# Reading the interface of a minibinder against MraZ

The target, the bacterial transcriptional regulator MraZ: MGGYLGSYLYQVDEKGRITLPAAFRRDSETQSFVLIQAQPDALTLYPDDTWEEVQERLRSLVRTAPRSRHRMLGLTANAVEVIPDKQGRILIPDRLRAAAGIRDEAQVVGAIDKIEIWDPESFSRLVDETGDDFGDRLAGIFA

The starting design, a 75-residue minibinder: SSEEEEEKEETLAFVEKTMREKLEDSEMIDKALAVGRADPKALDQLLFNVVVNLPPGNVPEFTLFAASLIESAAQ

In silico complex, binder last:
Amino acid sequence: MGGYLGSYLYQVDEKGRITLPAAFRRDSETQSFVLIQAQPDALTLYPDDTWEEVQERLRSLVRTAPRSRHRMLGLTANAVEVIPDKQGRILIPDRLRAAAGIRDEAQVVGAIDKIEIWDPESFSRLVDETGDDFGDRLAGIFA
Amino acid sequence: SSEEEEEKEETLAFVEKTMREKLEDSEMIDKALAVGRADPKALDQLLFNVVVNLPPGNVPEFTLFAASLIESAAQ
């Protein structure tokens, strides 16, 4: 019952598919995910249990900020159900792949309770920015 | 439209209140709000991350998101 861990570099094929690492595939061929863009340079794959938590938090938003309902609908309207095929590949819709800047390669990253799919160069910049120098700047922000 | 601007301002107010309640870095908050005010897609992402990823105890993950949002806007 562990979380998603590790980082894998895969080619995006001509149909827009990428491999989901075997480590991220559980014992069921019918596992599904919800794919959305939650940040500028990455897509997020939410497994069913994490997605249920996300939905509950989004419903809470409608109760506390009713005018944000349009924006909540915009957030969920871009969500796509994704089911790995029999070779363990997922199809990333062209619109989402382009929006996240993902071209011929994708970094598939375990984020414990979810999976992130990044443009490799953007991911590399994020990792470099969280090094000692960048980490010191973030610590100052939180201090 | 007037209704769209009112929704945008309500969203920005909610996001700002939540960030100031949970975070101490006023400069980061101000920069993230400015990005969200200028770019509707950035505001969608900011709202999502405030609601989903800024619960108690997950400040570091939100901070990495906010840094990414600010950097992307500067590109």

Binder helix 1 brings acidic side chains to target R67 and R71. Helix 3 lies across a hydrophobic patch, including target V54, L58, L61 and L75, and meets the target loop from Q37 to P40. Helix 4 faces that loop and target K114, E116 and E129.

Nothing here is measured in an assay: structures and binding effects alike are a model's predictions. Each mutant is made from, and compared with, the current lead, initially the starting design.

## Helix 3 and its surroundings

The first mutant swaps E to A at position 7, L to Y at 43 and V to Q at 52. It is predicted to be very harmful. Binder E7 and L43 originally flank target R71, while binder V52 meets target V54. Alanine cannot keep E7's salt bridge, but without a reliable modelled complex the cause stays open.

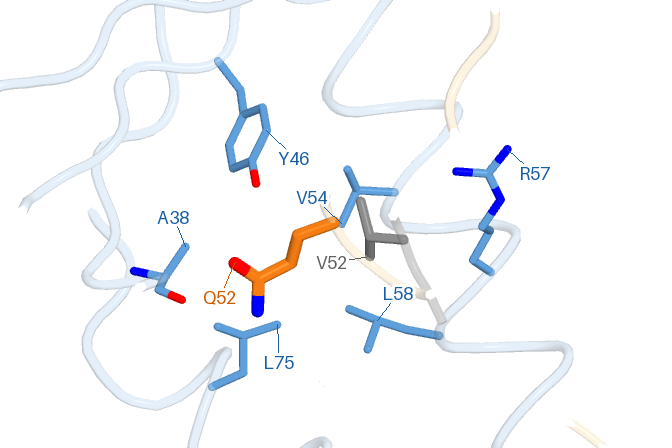
V to Q at position 52 near target V54, R57 and L58, with the old side chain gray, the new one orange and target residues blue. Only one of the repeated predictions is pictured each time, with dashes for its possible hydrogen bonds; the text goes by what most predictions agree on, which may be fewer bonds.

Swapping L to F at position 23, D to F at 25, F to I at 48 and E to W at 61 has a strongly negative predicted effect. Binder L23 and D25 have no stable partners, but F48 contacts the hydrophobic patch and E61 pairs with target K114. Either loss could matter, though the mutant cannot be placed with confidence.

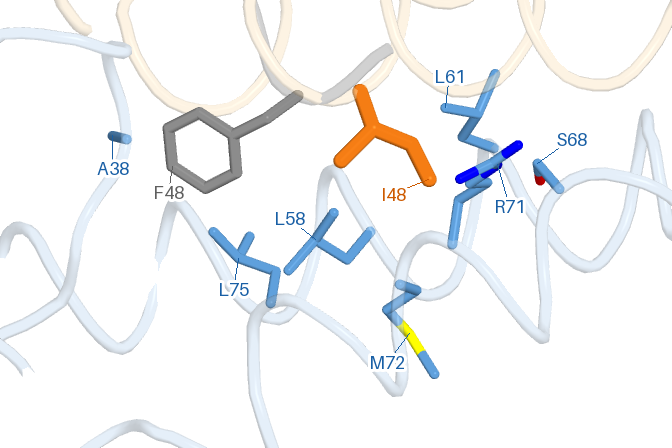
F to I at position 48, with target A38, L58, M72 and L75.

E to P at position 24 is predicted to be harmful. Neither residue holds on to MraZ, yet the binder moves, and its E7 and L43 stop packing against target R71. Proline restricts the backbone, so it may act by reshaping this binder loop.

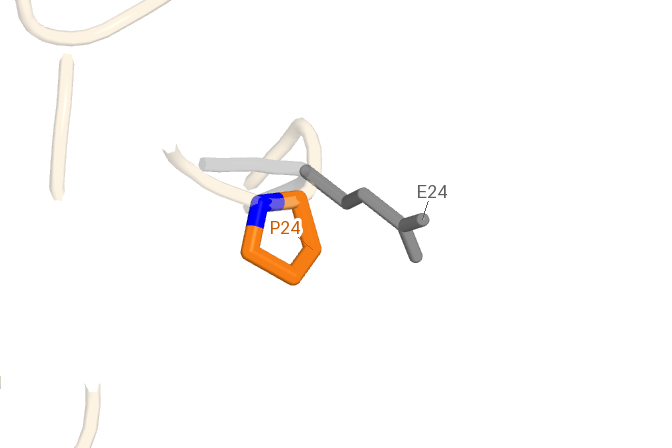
E to P at position 24, with the old binder overlaid on the new pose.

The next mutant combines D to T at position 44, V to M at 51, E to K at 61 and F to M at 65. It is predicted to bind far more weakly. The acids that pair with target R71 and K114 are gone, and side chains facing target L58 and Q39 change shape. No dependable complex emerges to separate these effects.

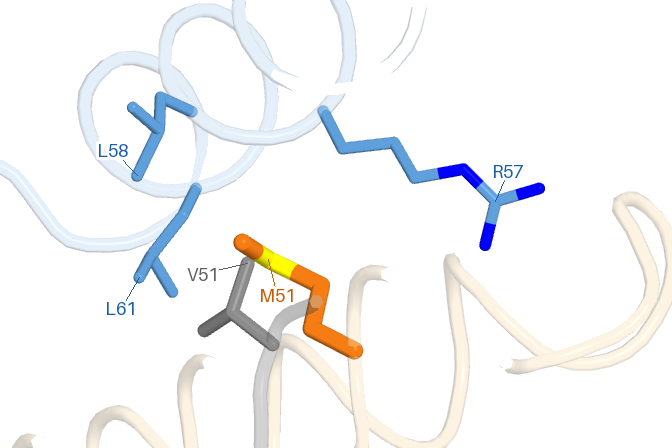
V to M at position 51, with target R57, L58 and L61.

T to L at position 11 has a negative predicted effect. Leucine still rests against target R71 but lacks the hydroxyl that hydrogen-bonds to target S68, and the binder repositions. A small polar side chain may fit better here.

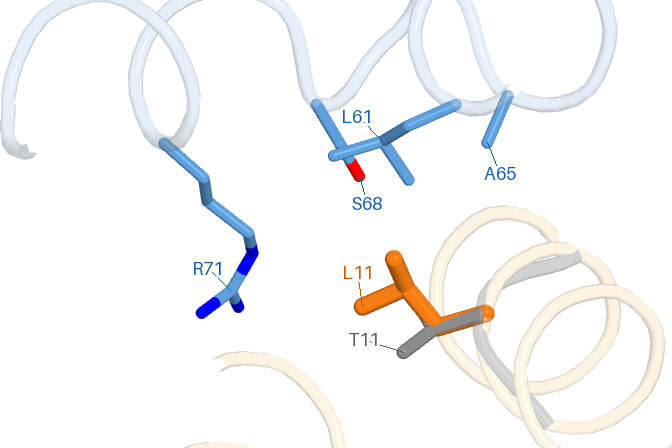
T to L at position 11 near target S68 and R71, with the old binder overlaid on the new pose.

With K to Y at position 41, the design is predicted to bind more weakly. Lysine hydrogen-bonds to target Q37, whereas tyrosine finds no lasting partner. The binder also settles differently, so the missing bond may be only part of the cost.

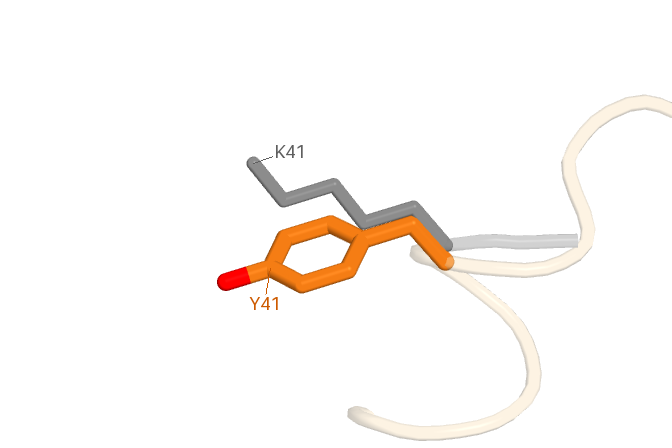
K to Y at position 41, with the old binder overlaid on the new pose.

## The hydrophobic patch and the neighboring loop

Q to E at position 45, F to Y at 48 and L to R at 69 are together predicted to be harmful. In the displaced binder, E45 and R69 lose the target loop, and Y48 meets only target M72. Added charge and polarity plausibly suit these packing surfaces poorly.

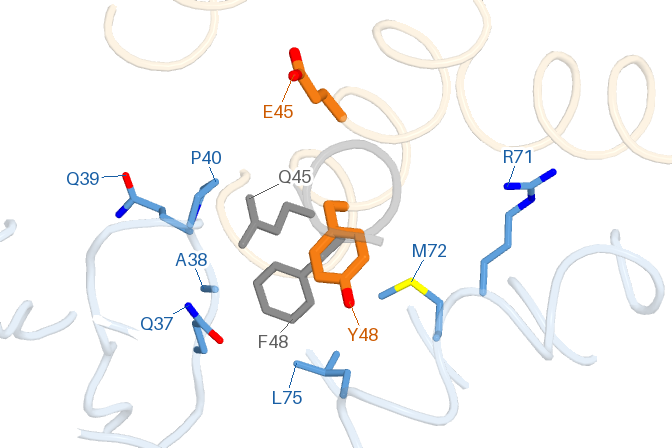
F to Y at position 48 and Q to E at 45, with target Q37 to P40, M72 and L75.

Another mutant swaps L to F at position 47, F to K at 48, L to S at 64 and S to N at 72. Its predicted effect is negative. Binder F47 adds target M72 and binder S64 hydrogen-bonds to target R137, but binder N72 leaves target P40 and K48 only grazes target L75. Offering a charge to a hydrophobic patch is a likely cost.

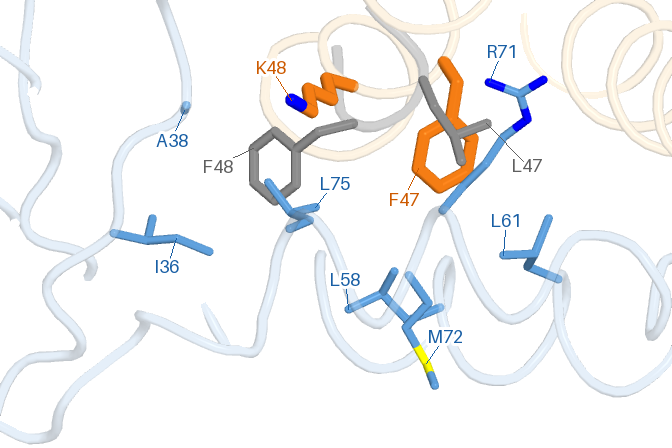
F to K at position 48 and L to F at 47, with target L58, L61, M72 and L75.

Q to F at position 45 is predicted to be helpful, and this mutant becomes the current lead. The ring keeps glutamine's contacts with target A38, Q39 and P40 and adds Q37 and L75, apparently linking the loop to the hydrophobic patch. That seems to outweigh lost hydrogen bonds from binder T11 and K41.

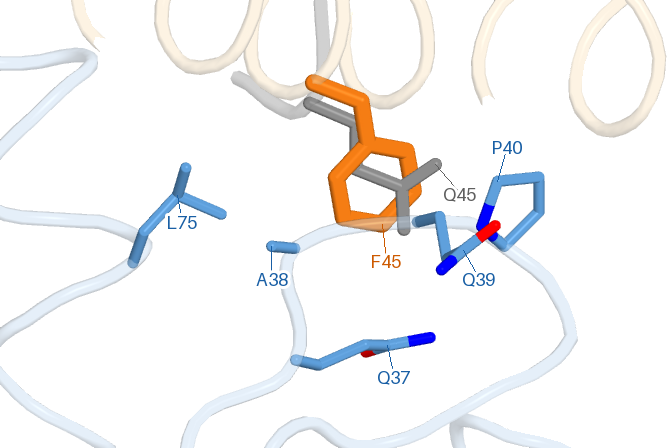
Q to F at position 45, with target Q37 to P40 and L75.

## Helix 4 and the rim

Swapping L to Y at position 43, N to I at 49, P to I at 60 and T to Q at 63 is predicted to be very harmful. In the lead, these positions meet target R71, A38, G140/I141 and R137, respectively. Isoleucine cannot reproduce asparagine's hydrogen bond to the target A38 backbone, but the mutant's placement is too uncertain to assign blame.

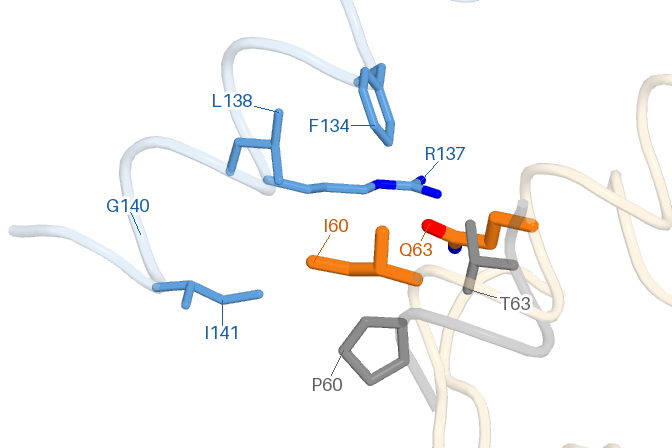
P to I at position 60 and T to Q at 63, with target R137, G140 and I141.

A mutant with V to A at position 15, A to Y at 42 and A to K at 67 is predicted to bind more tightly, and becomes the current lead. Binder Y42 gains a contact with target P40, while binder A15 and K67 have no stable partners. Binder T11 also regains its bond to target S68. Aromatic rings often sit well against proline, though tyrosine's contribution is not isolated.

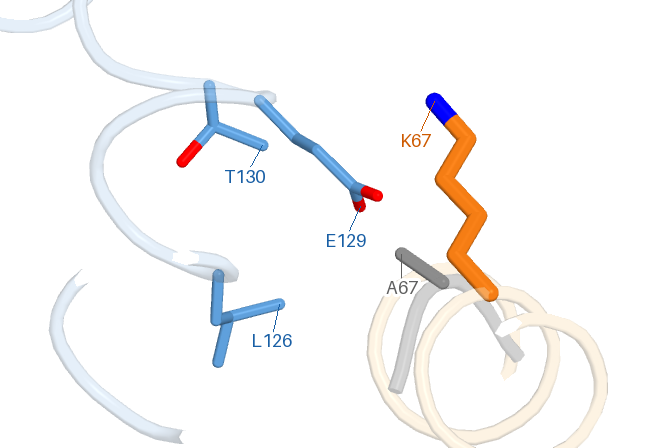
A to K at position 67, with target L126, E129 and T130.

Next come P to E at position 55, T to S at 63, L to R at 64 and E to L at 71. The predicted effect is positive, and all four enter the current lead. Binder R64 stays against target L126 and adds a salt bridge to target E116. Binder L71 replaces an acid near target E129 with packing against that residue and L126. Binder E55 and S63 make little or no contact, so better charge matching on helix 4 is a reasonable explanation.

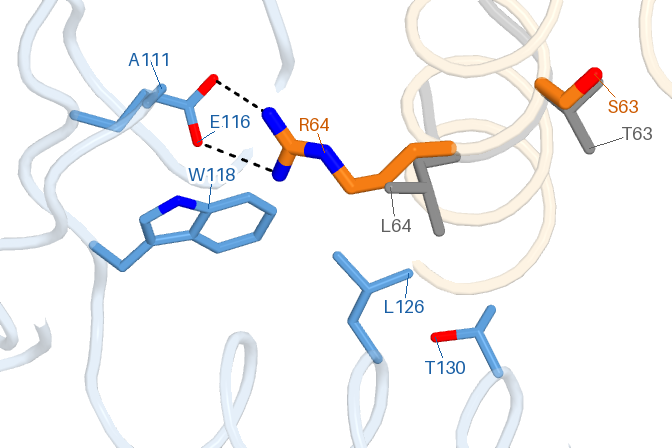
L to R at position 64 and T to S at 63, with target E116, W118 and L126.

N to E at position 53 is predicted to be harmless but no improvement, so the lead stands. A glancing contact with target K114 becomes a salt bridge, whose benefit may be offset by the cost of shedding water.

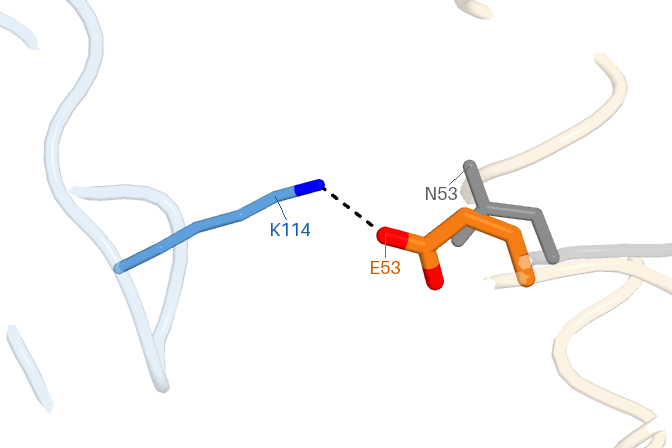
N to E at position 53, with target K114.

Q to E at position 75 leaves predicted binding about the same and is not kept. Glutamate turns a faint contact with target R125 into a salt bridge, perhaps worth little at a mobile chain end.

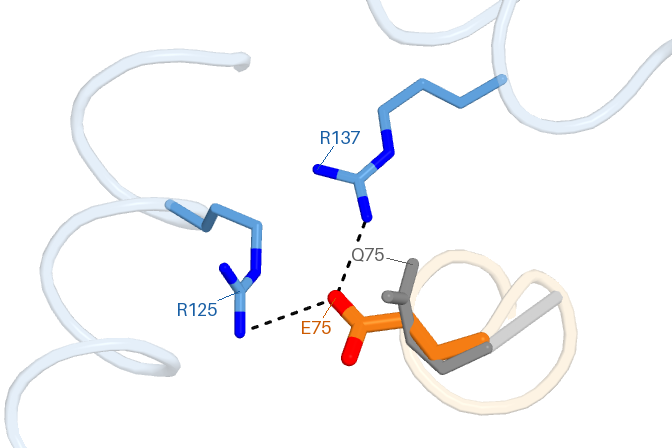
Q to E at position 75, with target R125 and R137.

## Around the target's arginines

L to Y at position 43, E to R at 55 and E to R at 61 have a strongly negative predicted effect. Binder Y43 still meets target R71, but binder E7 loses its salt bridge there. The new arginines at 55 and 61 approach target R57 and K114, and repulsion may outweigh the bonds that binder R61 gains with target A111 and D113.

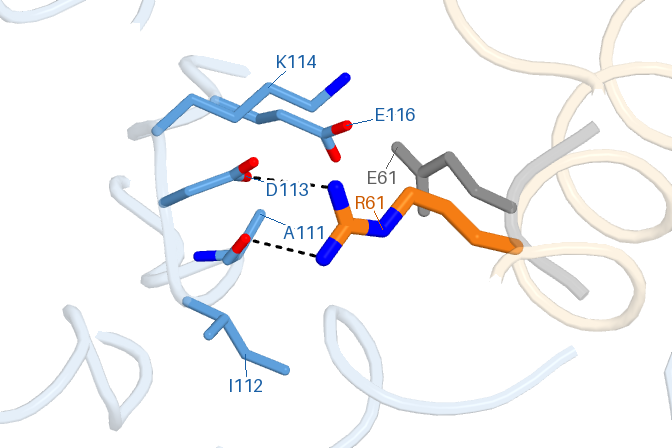
E to R at position 61, with target A111, D113 and K114.

With D to K at position 44, F to Y at 48 and E to K at 55, the mutant is predicted to bind more weakly. Binder Y48 keeps most of the hydrophobic contacts and hydrogen-bonds to target Y46. However, binder K44 forfeits the salt bridge to target R71, and binder K55 sits beside target R57. Charge mismatch is a plausible cause.

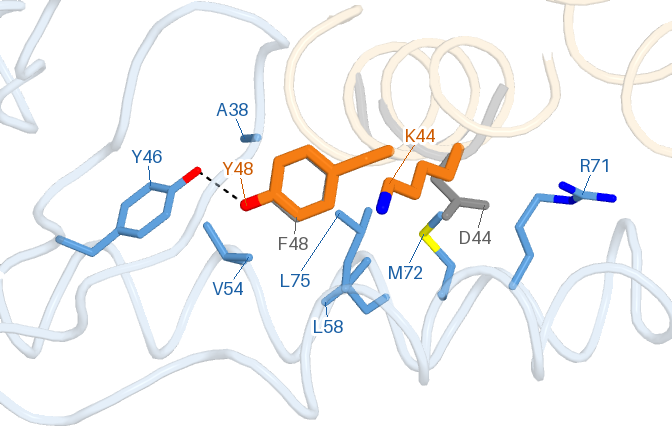
F to Y at position 48 and D to K at 44, with target Y46, R71 and L75.

Combining E to Y at position 6, D to L at 44, F to M at 45 and L to H at 69 is predicted to be very harmful. Binder Y6 offers target R67 a hydrogen bond in place of a salt bridge, and binder L44 cannot pair with target R71. Binder M45 no longer reaches target L75, and H69 only brushes target P40. Charge pairing and packing both appear to suffer.

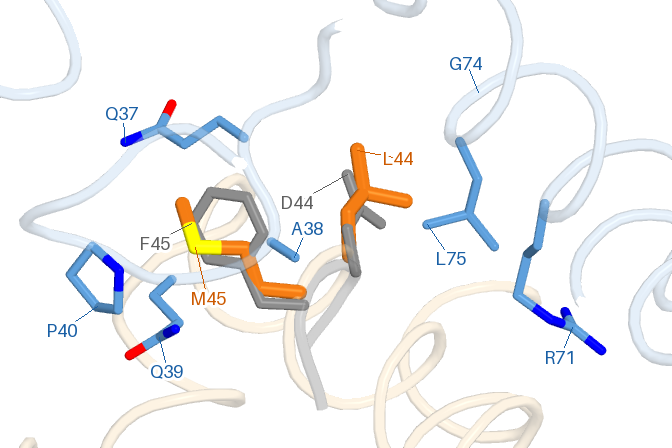
F to M at position 45 and D to L at 44, with target Q37 to P40, R71 and L75.

A mutant with L to E at position 43, N to G at 53 and L to F at 69 is predicted to bind far more weakly. Binder F69 keeps target P40, and binder E43 gains a salt bridge to target R71. Meanwhile binder E7 loses its own bridge to that arginine, and E10 loses its bond to the target R67 backbone. The new acid may compete with E7, and glycine may loosen helix 3.

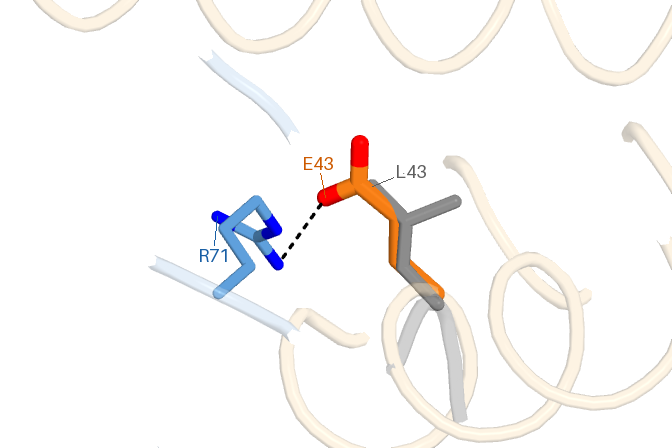
L to E at position 43, with target R71.

## The whole interface

The best design carries A15, Y42, F45, E55, S63, R64, K67 and L71. Its modelled interface is confident, and it is predicted to bind far more tightly than the start.

Its sequence: SSEEEEEKEETLAFAEKTMREKLEDSEMIDKALAVGRADPKYLDFLLFNVVVNLEPGNVPEFSRFAKSLILSAAQ

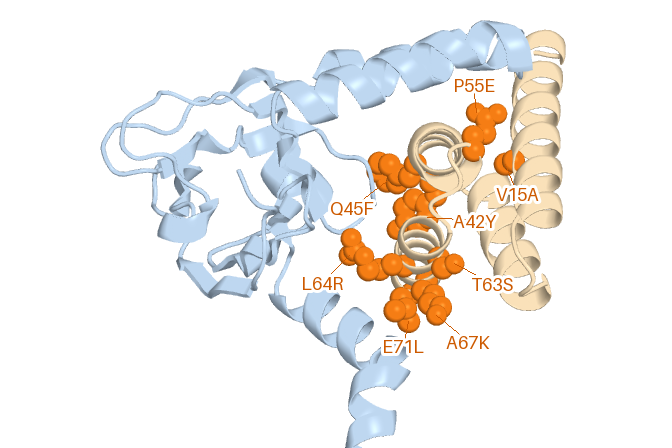
The final complex, with the target pale blue, the binder pale orange and side chains that differ from the start as orange spheres.

The predictions favor a hydrophobic center on binder helix 3: F48, with L47, V51 and V52, covers the target patch, and F45 joins it to the neighboring loop. Of the retained swaps, only that at 45 is shown to help alone. Binder Y42, R64 and L71 arrive in favorable combinations, suggesting a ring against target P40, a positive charge near target E116 and a nonpolar side chain by target L126 and E129.

Around that center, the favored design keeps acids at 6, 7, 10, 44 and 61, facing target R67, R71 and K114, along with threonine at 11 and leucine at 43. The predictions argue against proline at 24, leucine at 11 and tyrosine at 41. From combined swaps only, they also discourage replacing binder F48, L43 or D44, or putting positive charge beside the target's basic residues. Extra salt bridges at the rim bring no clear predicted gain.